Mutating a minibinder against a DUF86 domain-containing protein

The target was a DUF86 domain-containing protein from unclassified Planctomycetota, possibly a single domain of it.

Target sequence: MVNQEIITRLFSLLNQYLSELKAEQQITWDDFSKGVKFKRYIERTLQMAIEVCFDAGNHIISDEGWPEAKTNREIFVRLSEKRVISASLLEDLLQMSSFRNRVVHDYADINPEVVFGILRNHLKDFESYISEILKWIESQN

Starting minibinder: MSKEEIKKFIRRLKALSDRVRALRREARAGSGDDSSKKAEAFERLEDILNELIWLLKFELDIMEQ

A model of the two together, with the target as the first chain:
């Protein structure tokens, strides 16, 4: 059975990161591309948001007694297999997990176009994650 | 490239990325030293394909604004 106190705390943290990211959504490409410091701030905040998504998913998998995901991206696959999240959201979250891998493990900078695009147009993926999980939790009660 | 050509290319890259993920899972299920190295190589390939998809999504987003 899912521990709702842990999920609520994790989603509160995720919403805090989303609020910080949304405050920056109006930046123009010209302004974004001028500064490496701002790009790295957005990258790090996105990384932390994605890692909260991993943490929330792992807690659900563990509390439901499902087999452990062997990699971070398999967390999302497991949730989709169990119908916690939709197949279309899974595709989006697999994209986010690859972005996080590039941020964490790549010595070369991520293309700033990717970071800017996520900031401007794809924060809704995190909102969908929250919404679909909360709906699933409600359906289990 | 037109919006429709970009969307078609994204679909093709998504299919390829899904295939690479399946290969990664098959490699990780195997045993031995080579199975771990294969799985890591496929994961890097999967991540590169997904970055290309992100770049194409950026292009679509620009065109739709």
């Amino acid at each position: 059975m899912v521990n709702q106190e842990i999920i609520t705390r994790l989603f509160s943290l995720l919403n805090q990161y989303l609020s910080e990211l949304k405050a920056e959504q109006q930046i123009t490409w010209d302004d974004f591309s001028k500064g490496v410091k701002f790009k790295r701030y957005i990258e790090r905040t996105l990384q932390m948001a994605i890692e909260v998504c991993f943490d929330a998913g792992n807690h659900i998998i563990s509390d439901e007694g499902w087999p452990e995901a062997k990699t971070n991206r398999e967390i999302f696959v497991r949730l989709s297999e169990k119908r916690v999240i939709s197949a279309s959201l899974l595709e989006d979250l697999l994209q986010m997990s690859s972005f996080r891998n590039r941020v964490v493990h790549d010595y070369a900078d991520i293309n700033p176009e990717v970071v800017f695009g996520i900031l401007r147009n794809h924060l809704k993926d995190f909102e969908s994650y929250i919404s679909e999980i909360l709906k699933w939790i409600e359906s289990q009660n | 490239m037109s919006k429709e050509e970009i969307k078609k290319f994204i679909r093709r890259l998504k299919a390829l990325s899904d295939r690479v993920r399946a290969l990664r899972r098959e490699a990780r299920a195997g045993s031995g030293d080579d199975s771990s190295k294969k799985a890591e190589a496929f994961e890097r390939l999967e991540d590169i394909l997904n970055e290309l998809i992100w770049l194409l999504k950026f292009e679509l987003d620009i065109m739709e604004q």

All structures here were computed, and every statement about binding is a prediction drawn from the modelled interface, not a measurement.

1. The first candidate carried R28→E, N50→F and E51→K. In the starting design, the first baseline, R28 on helix 1 grazed target T71. On helix 2, N50 lay against target Q95 and S98, hydrogen-bonding to the latter, while E51 formed a salt bridge with R102 and a hydrogen bond with N111. Predicted affinity decreased sharply, and no reliable complex emerged. A lysine facing R102 and a bulky ring at a polar site were both plausible liabilities.

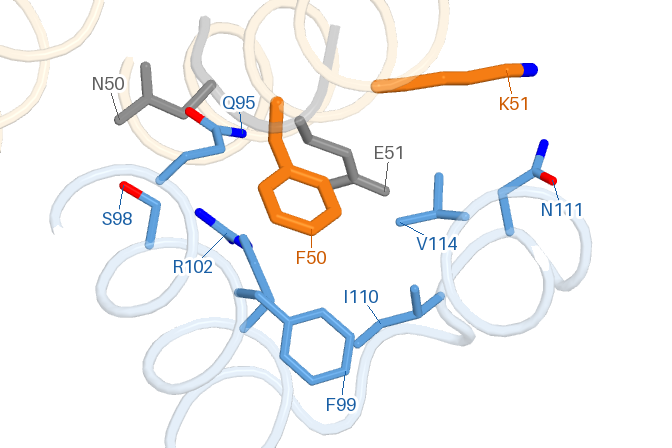
Binder N50→F and E51→K near target Q95, S98, R102 and N111, with old side chains in gray, new ones in orange and target residues in blue. Each close-up shows one of several predicted models, with close polar atoms joined by dashes; a bond that most other predictions lack is treated as absent in the text.

2. F58→Y added a hydroxyl to a helix 2 ring that rested on target E113 and F116. The modelled interaction got stronger, and this became the baseline. The tyrosine kept E113 but not F116, and binder R24 eased away from target R73. No new hydrogen bond appeared, so the contacts did not readily explain the gain.

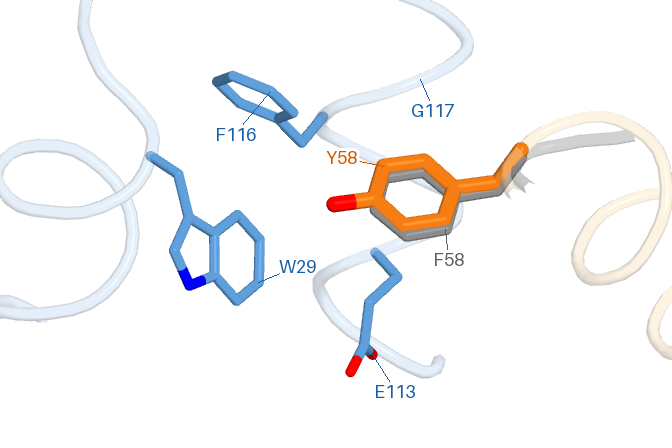
Binder F58→Y with target W29, E113, F116 and G117.

3. R28→M, E51→M and W54→Y came together. R28 brushed target T71, E51 bonded to R102 and N111, and W54 sat among Q95, M96, V114, I118 and H122, hydrogen-bonding to the Q95 backbone. The candidate was expected to be a much stronger binder, and all three mutations were carried forward. M51 lay against S98, F99 and the R102 side chain. Y54 kept the tryptophan's neighbours but bonded to the M96 backbone, while M28 made no lasting contact. Covering F99 with a flexible nonpolar chain may have been worth more than the salt bridge, though no mutation was tested alone.

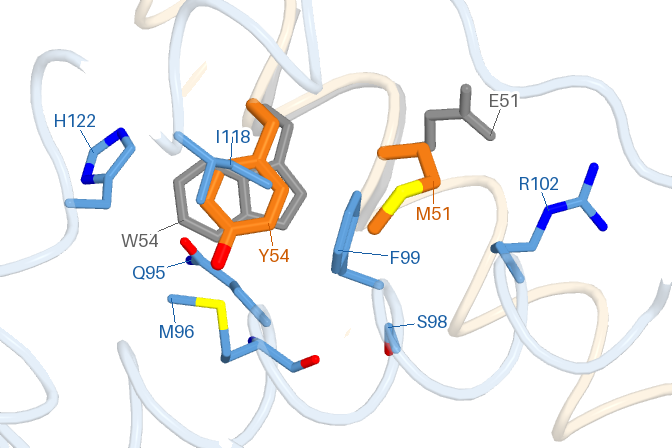
Binder W54→Y and E51→M with target Q95, M96, F99, R102, I118 and H122.

4. Next were K14→R and R21→D on helix 1, with Y58→F. K14 paired with target E91, R21 leaned on L94, and Y58 covered E113, F116 and G117. Predicted affinity decreased, and the baseline stood. R14 preserved the salt bridge, but D21 was too short to keep L94, F58 lost G117, and binder D18 ended up near the like-charged E91. The lost packing and that repulsion probably contributed.

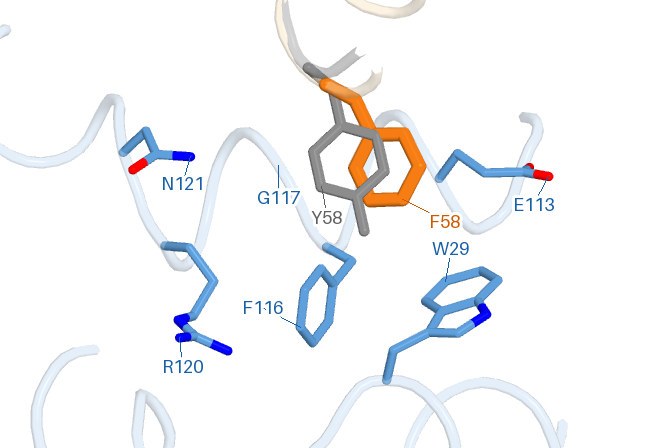
Binder Y58→F with target E113, F116, G117 and nearby residues.

5. Y54→L replaced the ring that sat among target Q95, M96, V114, I118 and H122 and bonded to the M96 backbone. The modelled interaction was essentially unchanged, so the tyrosine stayed. Leucine held Q95, V114 and I118 while giving up M96 and H122, and binder N50 picked up a hydrogen bond to the L94 backbone. Nonpolar filling of this pocket seemed to matter more than the ring or its hydroxyl.

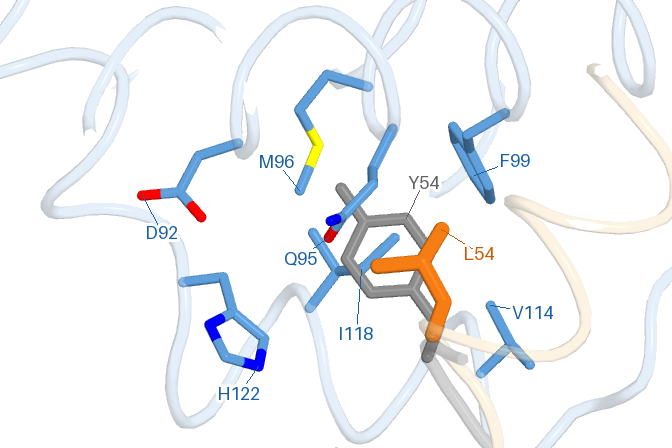
Binder Y54→L with target Q95, M96, V114, I118 and H122.

6. This candidate combined E43→I, Y54→H and D61→W, all on helix 2. E43 formed a salt bridge with target R73, Y54 filled the V114/I118 pocket, and D61 hydrogen-bonded to N121. It was expected to be a far weaker binder and was dropped. With no trustworthy pose, the cause could only be guessed: R73 lost a partner, the pocket received a more polar ring, and a large indole replaced a small polar group.

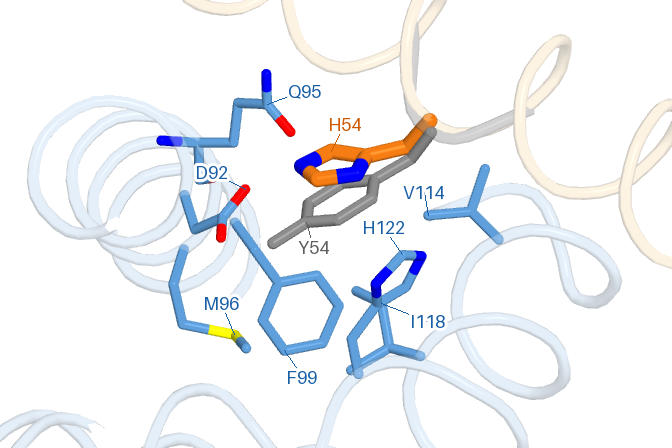
Binder Y54→H, laid onto the earlier design's pose, with target Q95, M96, V114, I118 and H122.

7. R44→N changed a helix 2 residue that had no persistent contact with the target. Predicted affinity held about level, and the mutation was not kept. The asparagine found no partner either, as might be expected of a position outside the working interface.

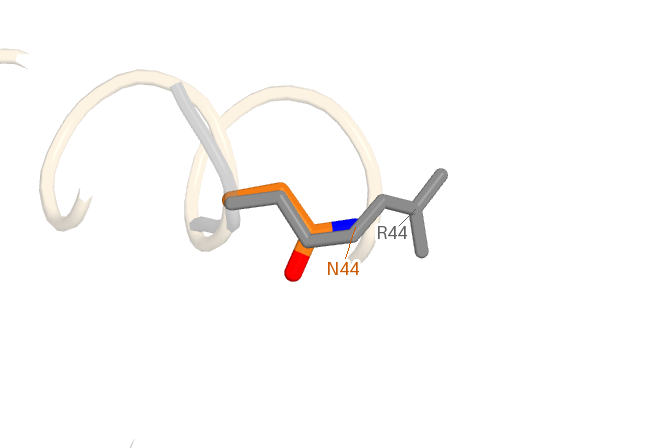
Binder R44→N, with no target residue near enough to draw.

8. E43→H, N50→Q and L55→Q altered the salt bridge to target R73, the contact with Q95 and S98, and a leucine lying on E113 and V114. The modelled interaction got much weaker, leaving the baseline in place. Yet each new residue made hydrogen bonds: H43 to N101, Q50 to Q95, and Q55 to N111 and E113. These apparently could not repay the lost salt bridge, the lost bond to S98 and a polar amide against V114.

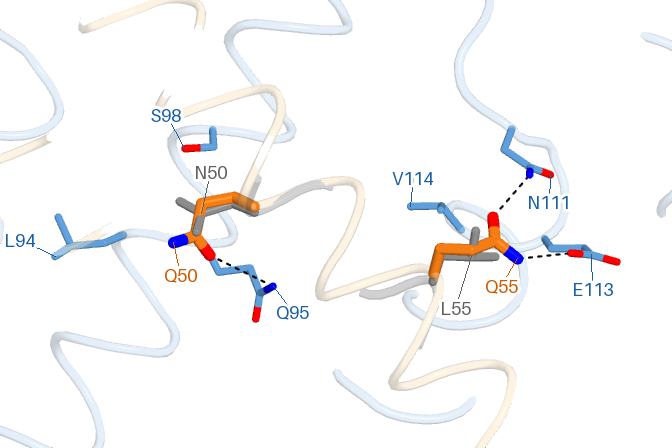
Binder N50→Q and L55→Q with target Q95, S98, N111, E113 and V114.

9. In the baseline, I53 only skimmed target Q95, Y58 covered E113, F116 and G117, and E59 sat near the like-charged E113. With I53→V, Y58→F and E59→M, predicted affinity decreased, and none was retained. V53 settled against Q95 and M59 removed the repulsion, but F58 lost G117, binder L55 lost V114 and Y54 lost its packing with M96. Looser nonpolar contact may have outweighed the electrostatic relief.

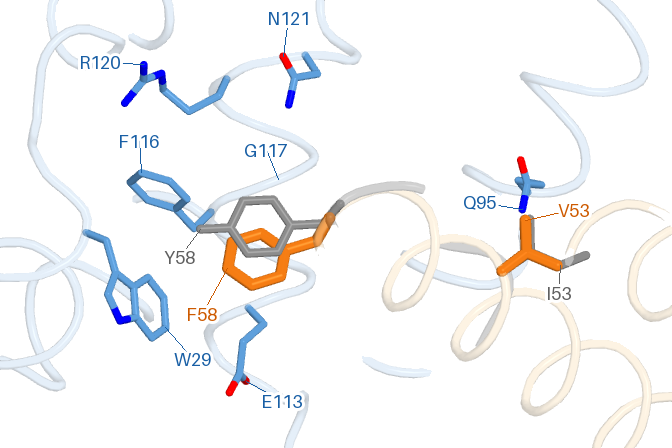
Binder Y58→F and I53→V with target Q95, E113, F116 and G117.

10. M51→N, I53→H and D61→Q replaced the methionine on target S98, F99 and R102, the isoleucine at the edge of Q95, and the aspartate bonded to N121. A much weaker binder was predicted, and the baseline was kept. H53 gained a hydrogen bond to Q95 and Q61 still reached N121, whereas N51 only brushed F99, I110 and V114. That made the short, polar residue at 51 the likeliest cause.

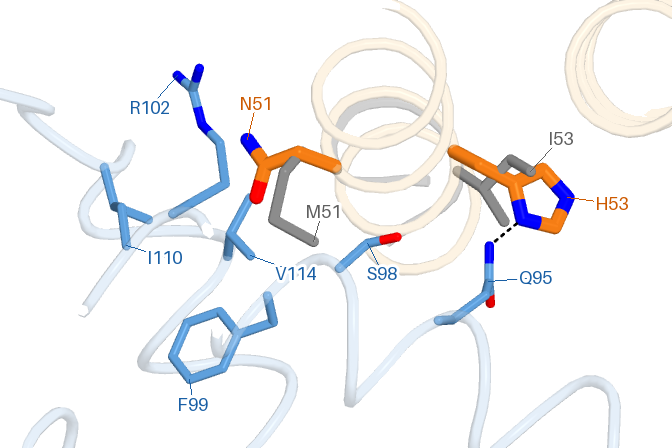
Binder M51→N and I53→H with target Q95, S98, F99, R102, I110 and V114.

11. R24→S, R44→N and I48→D involved peripheral residues: R24 grazed target T71 and E74, R44 had no regular partner, and I48 just reached R102. Predicted affinity increased, and all three entered the baseline. D48 formed a salt bridge with R102, N44 approached it lightly, and S24 stayed clear of the target. Since R44→N alone had been neutral, the likeliest explanation was that R102 regained an acidic partner while M51 still covered F99. Removing an arginine from the vicinity of R73 may also have helped.

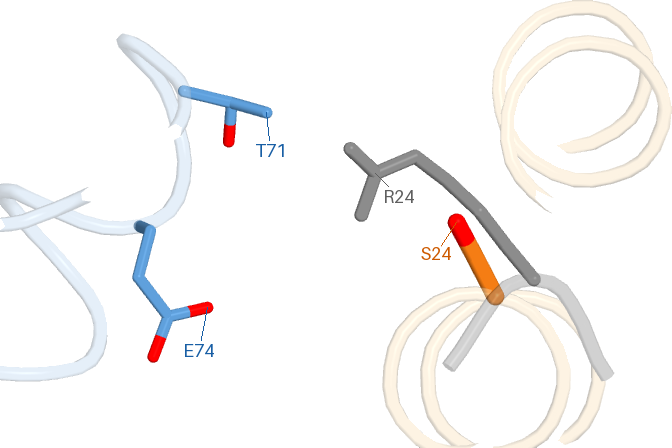
Binder R24→S with target T71 and E74.

12. The next mutations were E46→T, I53→V and Y58→Q. E46 lay along target R73 and paired with its charge, I53 skimmed Q95, and Y58 spanned E113, F116 and G117. The modelled interaction got weaker, so the baseline was unchanged. V53 again met Q95, but T46 only grazed R73 and S98, and Q58 lost F116. Giving up both a salt bridge and an aromatic contact could account for the decline.

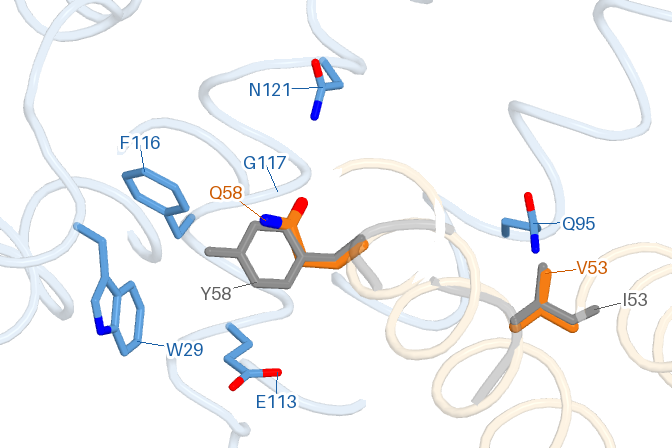
Binder Y58→Q and I53→V with target Q95, E113, F116 and G117.

13. R21→F, Y54→N and K57→L changed the arginine on target L94, the tyrosine in the V114/I118 pocket, and a lysine hydrogen-bonded to Q95. Predicted affinity fell steeply, no dependable pose was found, and the candidate was set aside. Asparagine is about the size of the tolerated leucine, so its polarity was a reasonable suspect, though the other mutations may have shared the cost.

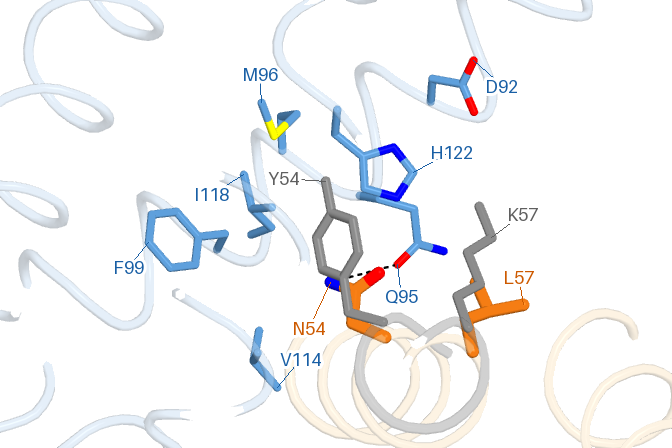
Binder Y54→N and K57→L with target D92, Q95, V114, I118 and H122.

14. E43→R and E46→R reversed two charges paired with target R73, and Q65→L changed the binder's last residue, which scarcely reached R120. This was expected to be a far weaker binder and was not taken further. The model could not place it with confidence, most likely because R73 now faced positive charges where it had had acidic partners.

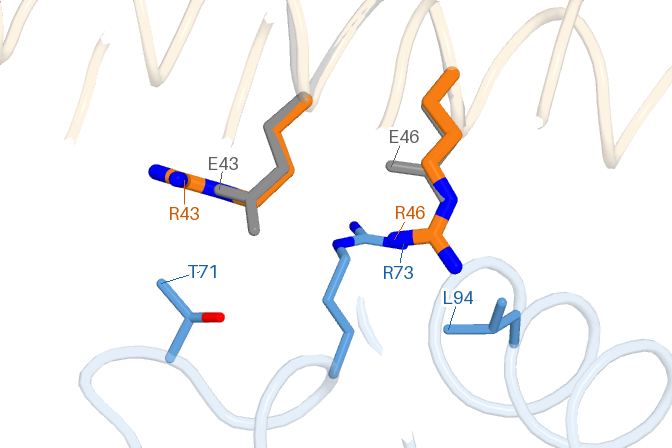
Binder E46→R and E43→R, laid onto the earlier design's pose, with target T71, R73 and L94.

15. E46→Y, D47→T and M51→W ran along the middle of helix 2. E46 and D47 both paired with target R73, D47 also hydrogen-bonded to S98 and N101, and M51 rested on F99 and R102. The modelled interaction weakened greatly, with no credible arrangement of the complex, and the baseline remained. The lost acids probably mattered, and a rigid tryptophan may not have fitted where methionine did.

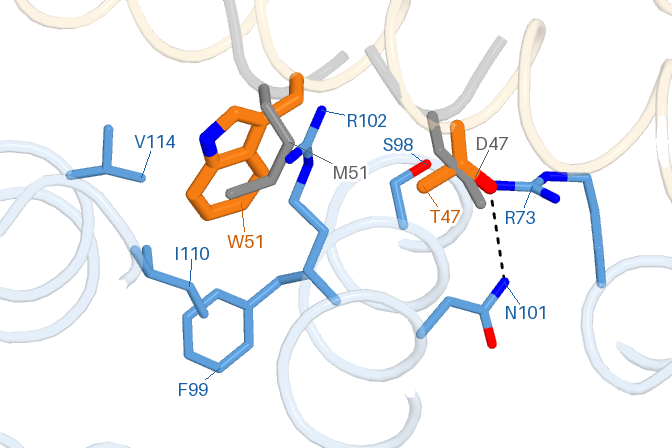
Binder M51→W and D47→T with target R73, S98, F99, N101 and R102.

16. D47→Y, on its own, replaced the aspartate linking target R73, S98 and N101. Predicted affinity decreased drastically, and the aspartate was retained. This single mutation was enough to leave no reliable pose. The site evidently suited a compact carboxylate, although the lost charge could not be separated from the added bulk.

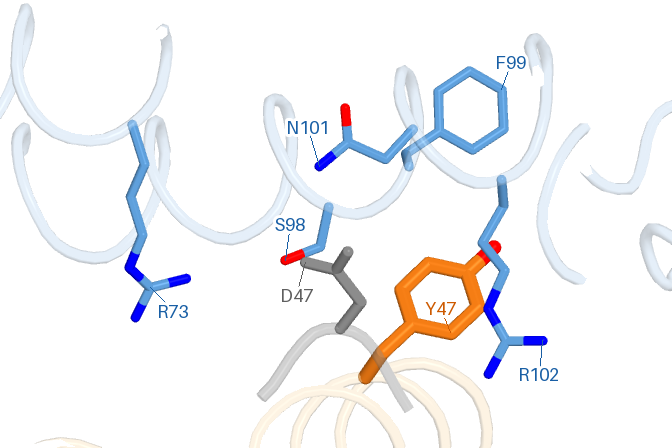
Binder D47→Y with target R73, S98, F99, N101 and R102.

17. D48→N, N50→G and K57→R affected the salt bridge to target R102, the asparagine on Q95 and S98, and the hydrogen bond to Q95. The candidate was expected to be a weaker binder and was not adopted. R57 kept Q95 and added bonds to D92 and H122, but N48 offered R102 only a neutral hydrogen bond, and G50 made little contact. Those losses, perhaps with glycine's tendency to loosen a helix, seemed to outweigh the arginine's gains.

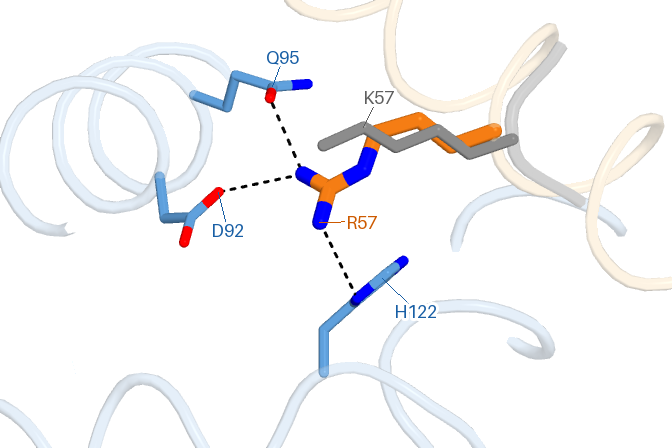
Binder K57→R with target D92, Q95 and H122.

18. N44→D, Y54→L and Y58→F changed the asparagine near target R102, the tyrosine in the V114/I118 pocket and the tyrosine over E113, F116 and G117. Predicted affinity was about the same, so the baseline held. L54 kept Q95, V114 and I118, F58 lost G117, and D44 made a backbone-mediated hydrogen bond with R102. Either the other changes offset Y58→F, or tyrosine's advantage at 58 depended on its surroundings.

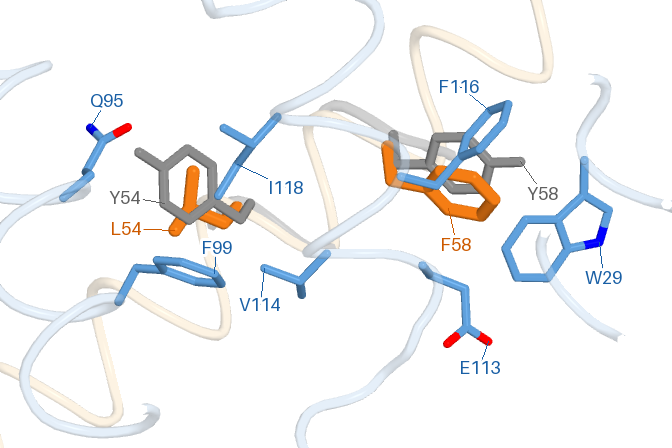
Binder Y54→L and Y58→F with target Q95, E113, V114, F116 and I118.

19. F42→Y added a hydroxyl to a helix 2 residue that did not engage the target. The modelled interaction got neither stronger nor weaker, and the mutation was left out. The tyrosine also stayed out of contact, presumably giving the hydroxyl nothing to contribute.

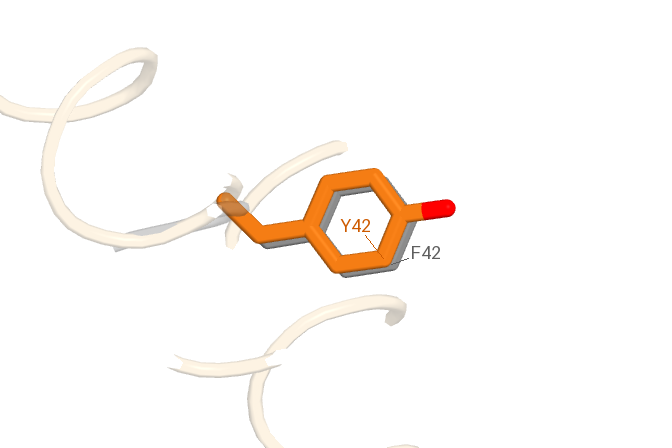
Binder F42→Y, with no target residue close enough to show.

The best design overall was candidate 11, carrying R24→S, R28→M, R44→N, I48→D, E51→M, W54→Y and F58→Y. It had a confidently modelled interface and was expected to be a much stronger binder than the start.

Final minibinder: MSKEEIKKFIRRLKALSDRVRALSREAMAGSGDDSSKKAEAFENLEDDLNMLIYLLKYELDIMEQ

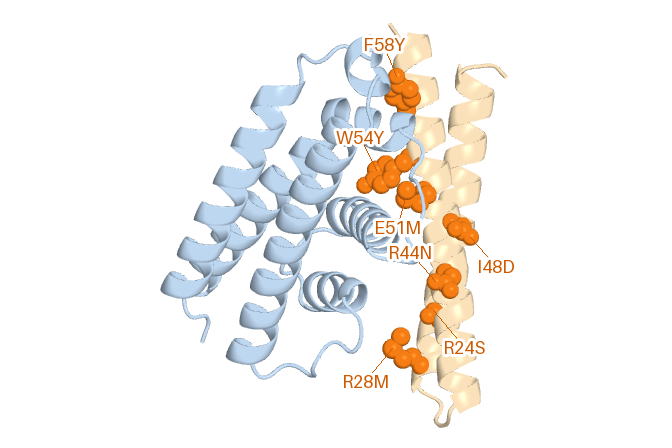
The final complex, with the target in pale blue, the binder in pale orange and the side chains that differ from the start as orange spheres.

The predictions favored a binder whose second helix offered acids first and nonpolar side chains further along. Binder E43, E46 and D47 gathered around target R73, with D47 also bonding to S98 and N101, and D48 paired with R102. Of these acids, only D47 was probed alone, but every candidate that removed any of them had lower predicted affinity. N50 supplied a small polar contact with Q95 and S98.

In the nonpolar stretch, the models favored methionine at binder position 51 against target F99, tyrosine or leucine at 54 against V114 and I118, leucine at 55 over V114, and an aromatic ring at 58 by E113 and F116, with tyrosine the safer choice. Around the rim, binder K14 and R25 met target E91, E74 and E81, R21 covered L94, and K57 and D61 bonded to Q95 and N121. Binder positions 42 and 44 tolerated the substitutions tried.

The predictions argued against positive charge facing target R73 or R102, bulky rings at binder positions 47, 50 and 51, and small polar residues at 51, 54 and 55, although most of that evidence came from combined mutations. Extra hydrogen bonds did not make up for lost salt bridges and nonpolar packing.